Substitutions in a minibinder designed against BamB

The target is outer membrane protein assembly factor BamB from Rhodobacterales, possibly a single domain of it.

Target sequence: MSGPPDVAPVTVNGLRIDALHWGKDRGLGQNGGYVTATDPASDTELWAQKVYDITYGDKSPQKYDLFITKLTVVDDGAAVQITDQDGRVFHLDPATRAVRMIMAPVPDAPRPNPRKPS

Starting binder sequence: SELARRYLAFLRARKRYGIKLSKSATRFLGRAFKRAAGPGATEEDRRYFLAMLRQQIRIFLARLRAKLRRAQ

Computed backbone of the complex, before any changes:
């Protein structure tokens, strides 16, 4: 069983954007696929935003957790680029929280262990 | 060790306030601790454990605040 990666936060327009891996423990219904925005001066979370839905097909949720792997700031700070374990790429507008997929997943066998021992 | 003290303090706080996190999240944190506290641990192993612990603590505190608010 693999865990989520350590995803470095990014700062955009004075907000710290973090990957939230354990959304089920937050009552959000899925592990992976959320980001939070925090005011770094007060350490106050301002919002949480779903980036993608996870379909838990056979109700074996730990087999289908799908974690964010990278956050970067793009478009001169106008967007946050988000990559997940399936290789999908999304852009989040930090002002509107609008999310769109930029790159579809590569077709592959059912999700292998995305973290390899090393 | 300092890593062990932080991990035990978190586990004790969860037990004291009756806040349970999912077995999946707890299992991954424990695995990260064993790597970070074990022989041959790297600085990357320690950073990874502390990063995972930070998110678990944030989630725990959010749950605790909600529990205390409902108990007033």

All structures and binding effects described here are computed, and none has been measured.

The first design makes the substitution L21V in a binder loop, where the leucine rests against target D25. The change is expected to reduce affinity sharply, and the variant cannot be placed on the target with confidence. Valine is shorter and branches closer to the backbone, so it may fail to reach D25 or may distort the loop. The starting binder is retained.

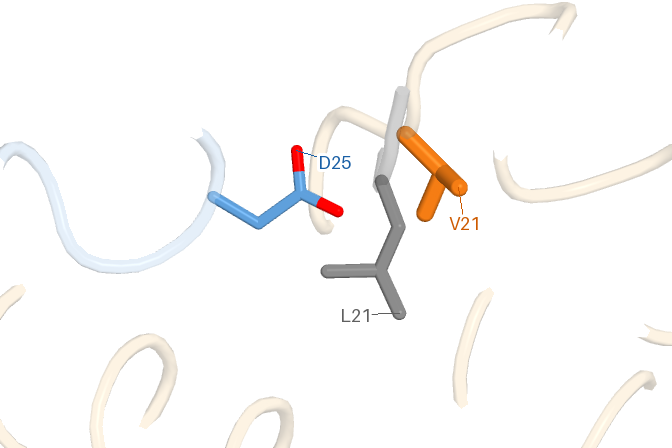
L21V overlaid on the earlier pose near target D25, with the old side chain in gray, the new one in orange and target residues in blue. Each close-up shows one of several predicted models, with close polar atoms joined by dashes; the text follows the consensus of the predictions, so the two can differ.

R31A shortens an arginine in helix 2 of the binder that only grazes target M1 and S2. This is predicted to be helpful. The alanine stays in faint contact with M1, while binder M52 loses its packing against target D6. These contacts do not explain the gain, although alanine suits a helix and removes a flexible, charged side chain from beside the target's amino terminus. R31A is carried forward as the best design so far.

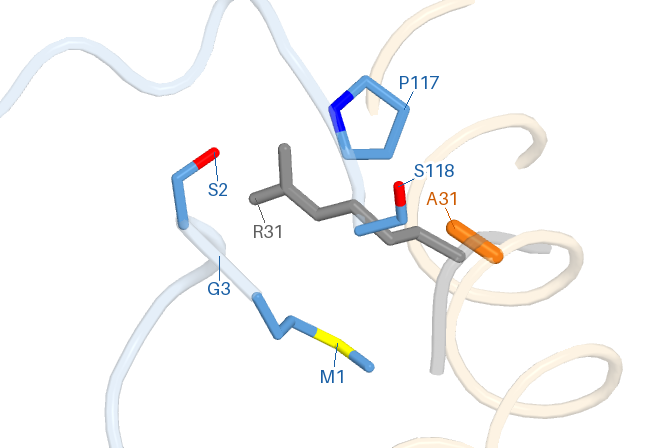
R31A with target M1, S2, G3, P117 and S118.

Binder S22, in the loop beside L21, hydrogen bonds to target D25 through both backbone and side chain. The next design replaces it with tyrosine, S22Y, which is expected to hurt badly. No reliable binding arrangement emerges. A loop held this close to the aspartate probably has little room for a side chain larger than serine, and the substitution is dropped.

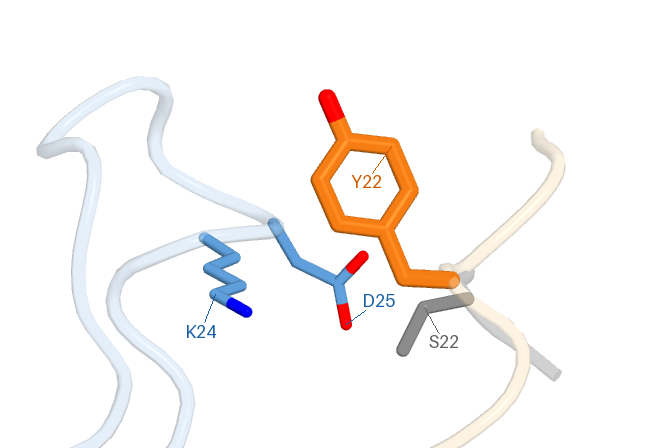
S22Y beside target K24 and D25.

I59R alters a residue in helix 3 of the binder that packs against target L20, W22, D25 and R26. A large reduction in affinity is expected, and the model finds no convincing complex. The site seems to need the compact, nonpolar shape of isoleucine, whereas arginine brings a long, charged chain close to L20 and W22. Isoleucine stays.

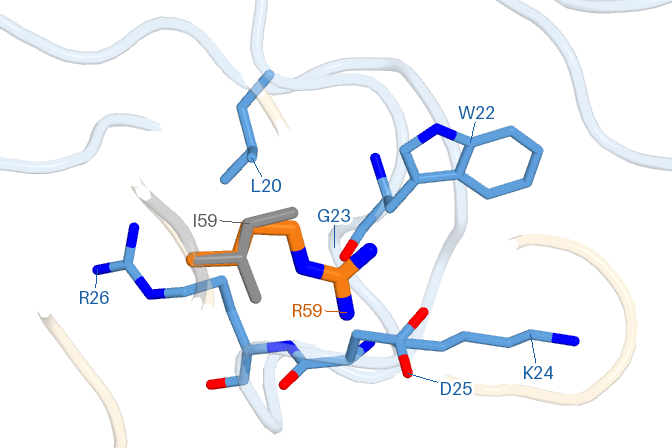
I59R superimposed on the earlier pose, with target L20, W22, G23, K24, D25 and R26.

In the best design so far, binder M52 in helix 3 lightly brushes target P4, P5, D6 and H21. Making it aromatic with M52F is predicted to be very harmful. The binder's position on the target becomes uncertain. Light contact need not mean spare room: flexible methionine can probably adapt to a gap that a rigid ring cannot enter. M52F is discarded.

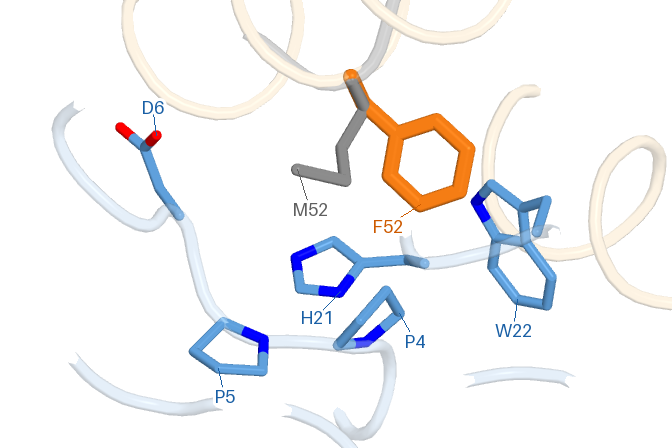
M52F laid onto the earlier pose among target P4, P5, D6, H21 and W22.

A51N puts an amide in place of the neighboring binder alanine, which packs against target D6. The substitution is expected to hurt, even though the asparagine hydrogen bonds to D6 and binder R54 gains a salt bridge with target D18. The new bonds may not repay the cost of stripping water from polar groups, and asparagine is less favorable than alanine in a helix. Alanine is kept.

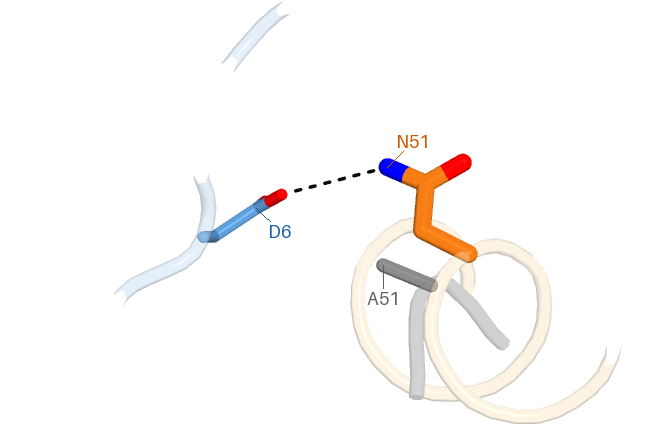
A51N next to target D6.

I59F returns to the binder isoleucine that lies against target L20, W22, D25 and R26. Phenylalanine here is expected to reduce affinity greatly, and it yields no dependable model of the complex. The ring is nonpolar but broader than isoleucine, which suggests that hydrophobicity cannot make up for a poor fit. The design is set aside.

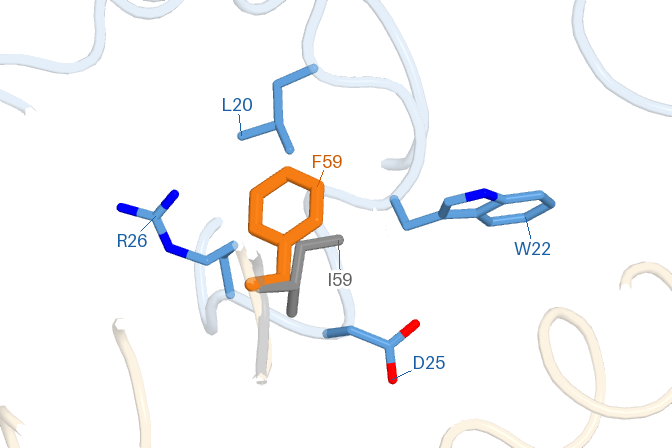
I59F overlaid on the earlier pose, with target L20, W22, D25 and R26.

Binder Y48, in helix 3, lies along target M1, P4, P5 and D6 and hydrogen bonds to the backbone of P4. The substitution Y48Q is predicted to be strongly harmful, leaving the binding mode unresolved. Glutamine can still form hydrogen bonds, so the likelier loss is the flat aromatic face, a good partner for proline rings. Tyrosine remains.

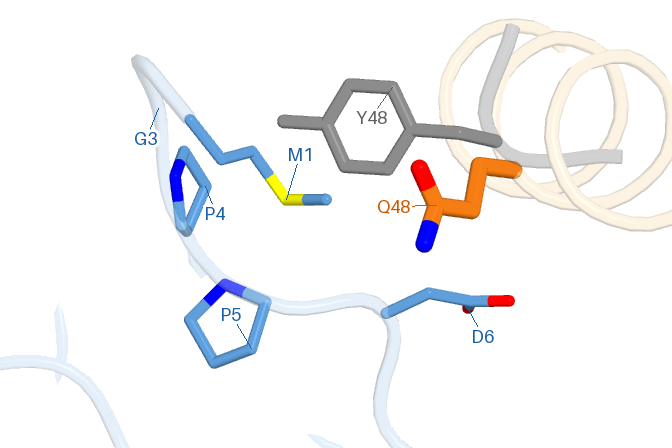
Y48Q with target M1, G3, P4, P5 and D6.

S22N exchanges the binder serine that hydrogen bonds to target D25 for another polar residue. Affinity is expected to fall, though less than with tyrosine. The asparagine preserves the bonds to D25, packs against it and adds a hydrogen bond to target N31. Elsewhere, binder S24 bonds to target D65 and binder M52 packs against target D6 and H21, but binder Q55 loses its packing on H21 and binder R58 its hydrogen bond to target T38. Even a modest increase in size at position 22 may therefore nudge the interface out of its preferred fit. Serine is retained.

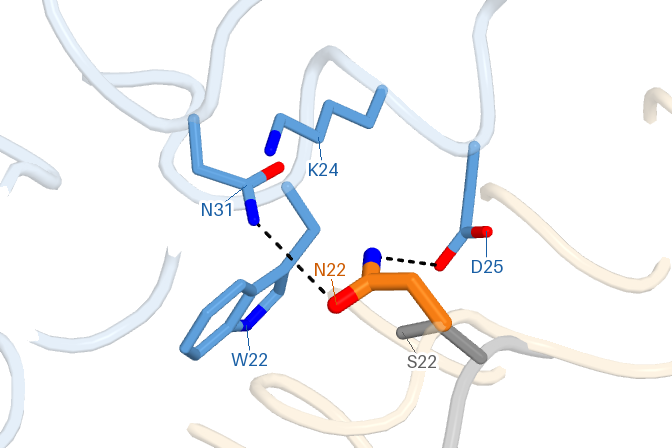
S22N with target W22, K24, D25 and N31.

I59L swaps the binder isoleucine for its isomer at the contact with target L20, W22, D25 and R26. This too is expected to hurt severely, and the variant has no well-defined place on the target. Leucine matches isoleucine in size and nonpolar character but branches one carbon farther out. Together with arginine and phenylalanine, it suggests that the site depends on isoleucine's particular shape. I59L is not kept.

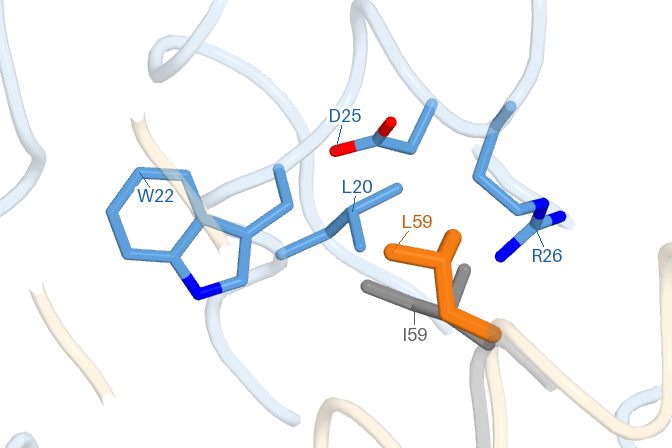
I59L among target L20, W22, D25 and R26.

In helix 2 of the binder, F28 packs against target S2, G3 and W22. The design carrying F28S is predicted to be much weaker, so the substitution counts as very harmful. No trustworthy complex is obtained. A small, polar serine presumably leaves a void where the ring spanned the target's amino-terminal segment and its tryptophan. Phenylalanine stays.

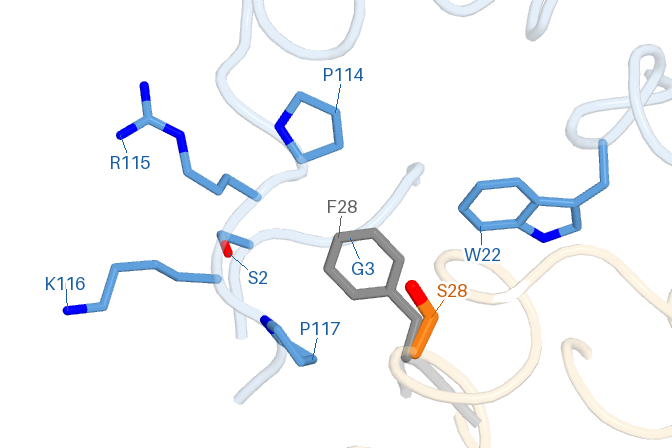
F28S superimposed on the earlier pose, with target S2, G3, W22, P114, R115, K116 and P117.

R54N changes an arginine in helix 3 of the binder that has no persistent contact with the target. It is expected to reduce affinity substantially. The asparagine makes no lasting contact either, but the binder shifts on the target and binder R58 loses its hydrogen bond to target T38. Direct contacts do not account for the result; a less stable helix or the loss of longer-range electrostatic attraction could contribute. The substitution is dropped.

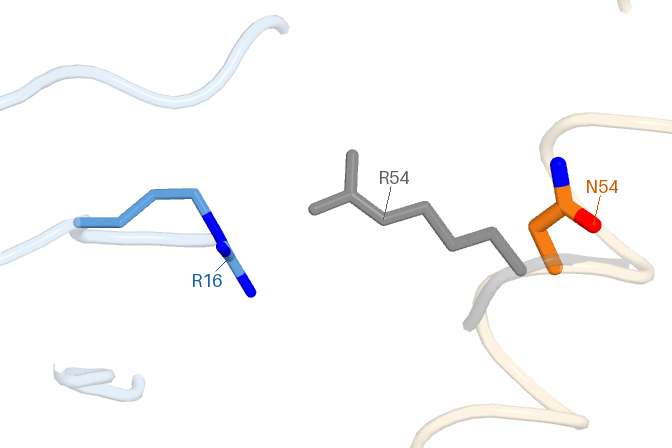
R54N and target R16.

Binder R47, also in helix 3, makes only glancing contact with target D6. R47V is predicted to be harmful. Valine touches D6 just as lightly, and the hydrogen bond from binder R58 to target T38 disappears. The local contacts reveal little, but valine removes a positive charge near an aspartate and is a poorer helix former. Arginine is kept.

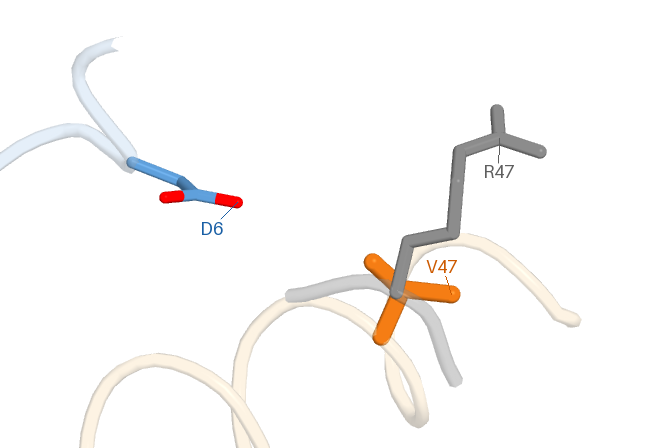
R47V near target D6.

Y48R revisits the binder tyrosine that covers target M1, P4, P5 and D6 and bonds to the P4 backbone. The change is expected to hurt considerably, and the prediction does not settle on a credible complex. Arginine could in principle pair with D6, but like glutamine it lacks the aromatic ring that this proline-rich stretch appears to favor. It is not carried forward.

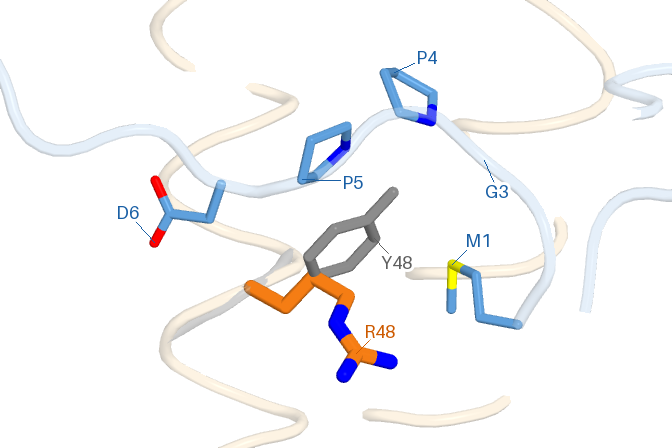
Y48R laid onto the earlier pose, with target M1, G3, P4, P5 and D6.

A62Q lengthens an alanine in helix 3 of the binder that packs against target R26. It is predicted to be harmless, with no clear benefit. Glutamine maintains the packing and hydrogen bonds to target R26 and E45. Binder M52 regains its packing on target D6, while binder R58 loses its bond to target T38. The position seems to have room for a polar side chain, whose bonds may simply replace those made with water. The best design so far still carries R31A alone.

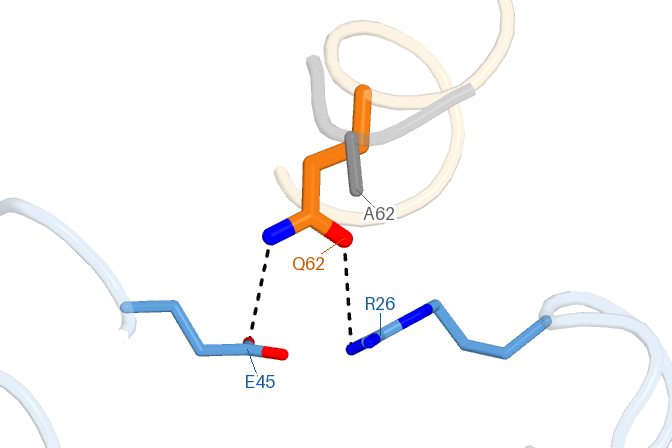
A62Q with target R26 and E45.

Binder S24, in helix 2, makes only slight contact with target W22. The substitution S24K is expected to enhance affinity greatly. Lysine packs against W22 and forms a salt bridge with target D65. Binder M52 again packs on target D6, and the bond from binder R58 to target T38 is lost, but both changes also accompany A62Q, so they are unlikely to explain the gain. More probably, lysine serves both neighbors, laying its hydrocarbon chain on the tryptophan while its charged tip reaches the aspartate. S24K joins R31A in the best design so far.

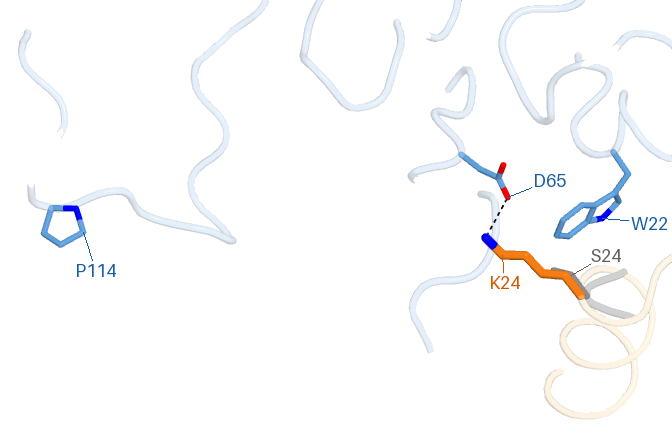
S24K with target W22, D65 and P114.

I59R is now tested in the binder carrying S24K + R31A, where the isoleucine still packs against target L20, W22, D25 and R26. Once more the substitution is predicted to be very harmful, and the complex cannot be modelled reliably. The added salt bridge at position 24 apparently cannot offset the loss of isoleucine's fit. I59R is discarded.

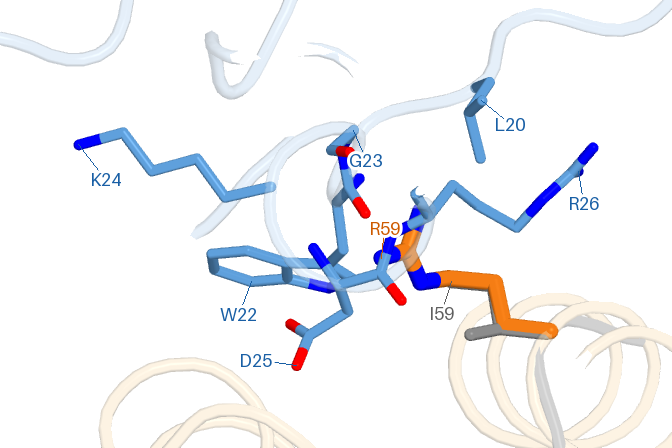
I59R overlaid on the earlier pose, with target L20, W22, G23, K24, D25 and R26.

The best design overall is S24K + R31A. It is expected to bind much more strongly than the starting binder, and its interface is predicted with confidence.

Final binder sequence: SELARRYLAFLRARKRYGIKLSKKATRFLGAAFKRAAGPGATEEDRRYFLAMLRQQIRIFLARLRAKLRRAQ

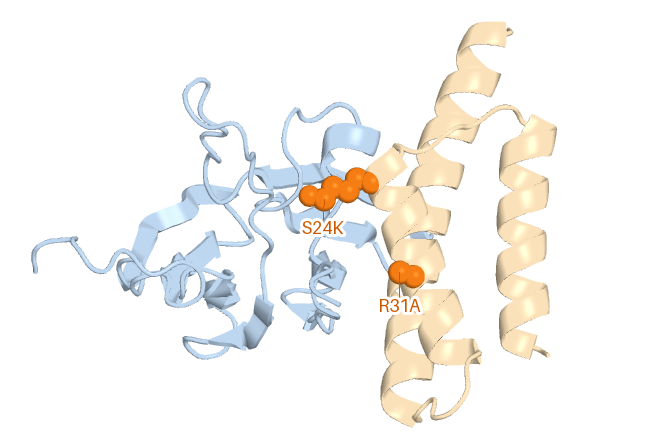
The whole final complex, with the target in pale blue, the binder in pale orange and the side chains of S24K and R31A as orange spheres.

The predictions favor a binder that fits closely around target W22 and its neighbors. Binder I59 meets target L20, W22, D25 and R26, and arginine, phenylalanine and even leucine fail to replace it. Binder A25 and the aromatic F28 also cover W22, while lysine at position 24 links packing on W22 to a salt bridge with target D65. Binder Q55 hydrogen bonds to the target backbone at A19, H21 and W22, although no substitution tests its importance. At target D25, the binder loop does best with leucine at position 21 and a small, hydrogen-bonding serine at 22.

Along the target's amino-terminal segment, the predictions favor an aromatic tyrosine at binder position 48, alanine at 31 and 51, and flexible methionine at 52. Position 62 accepts either alanine or glutamine. They argue against adding bulk at 22, 51 or 52, removing the rings at 28 or 48, and replacing binder R47 with valine or R54 with asparagine, despite how little those arginines touch the target. Extra hydrogen bonds alone bring no predicted gain at 22, 51 or 62; the largest comes from a side chain that matches both a nonpolar surface and a nearby charge.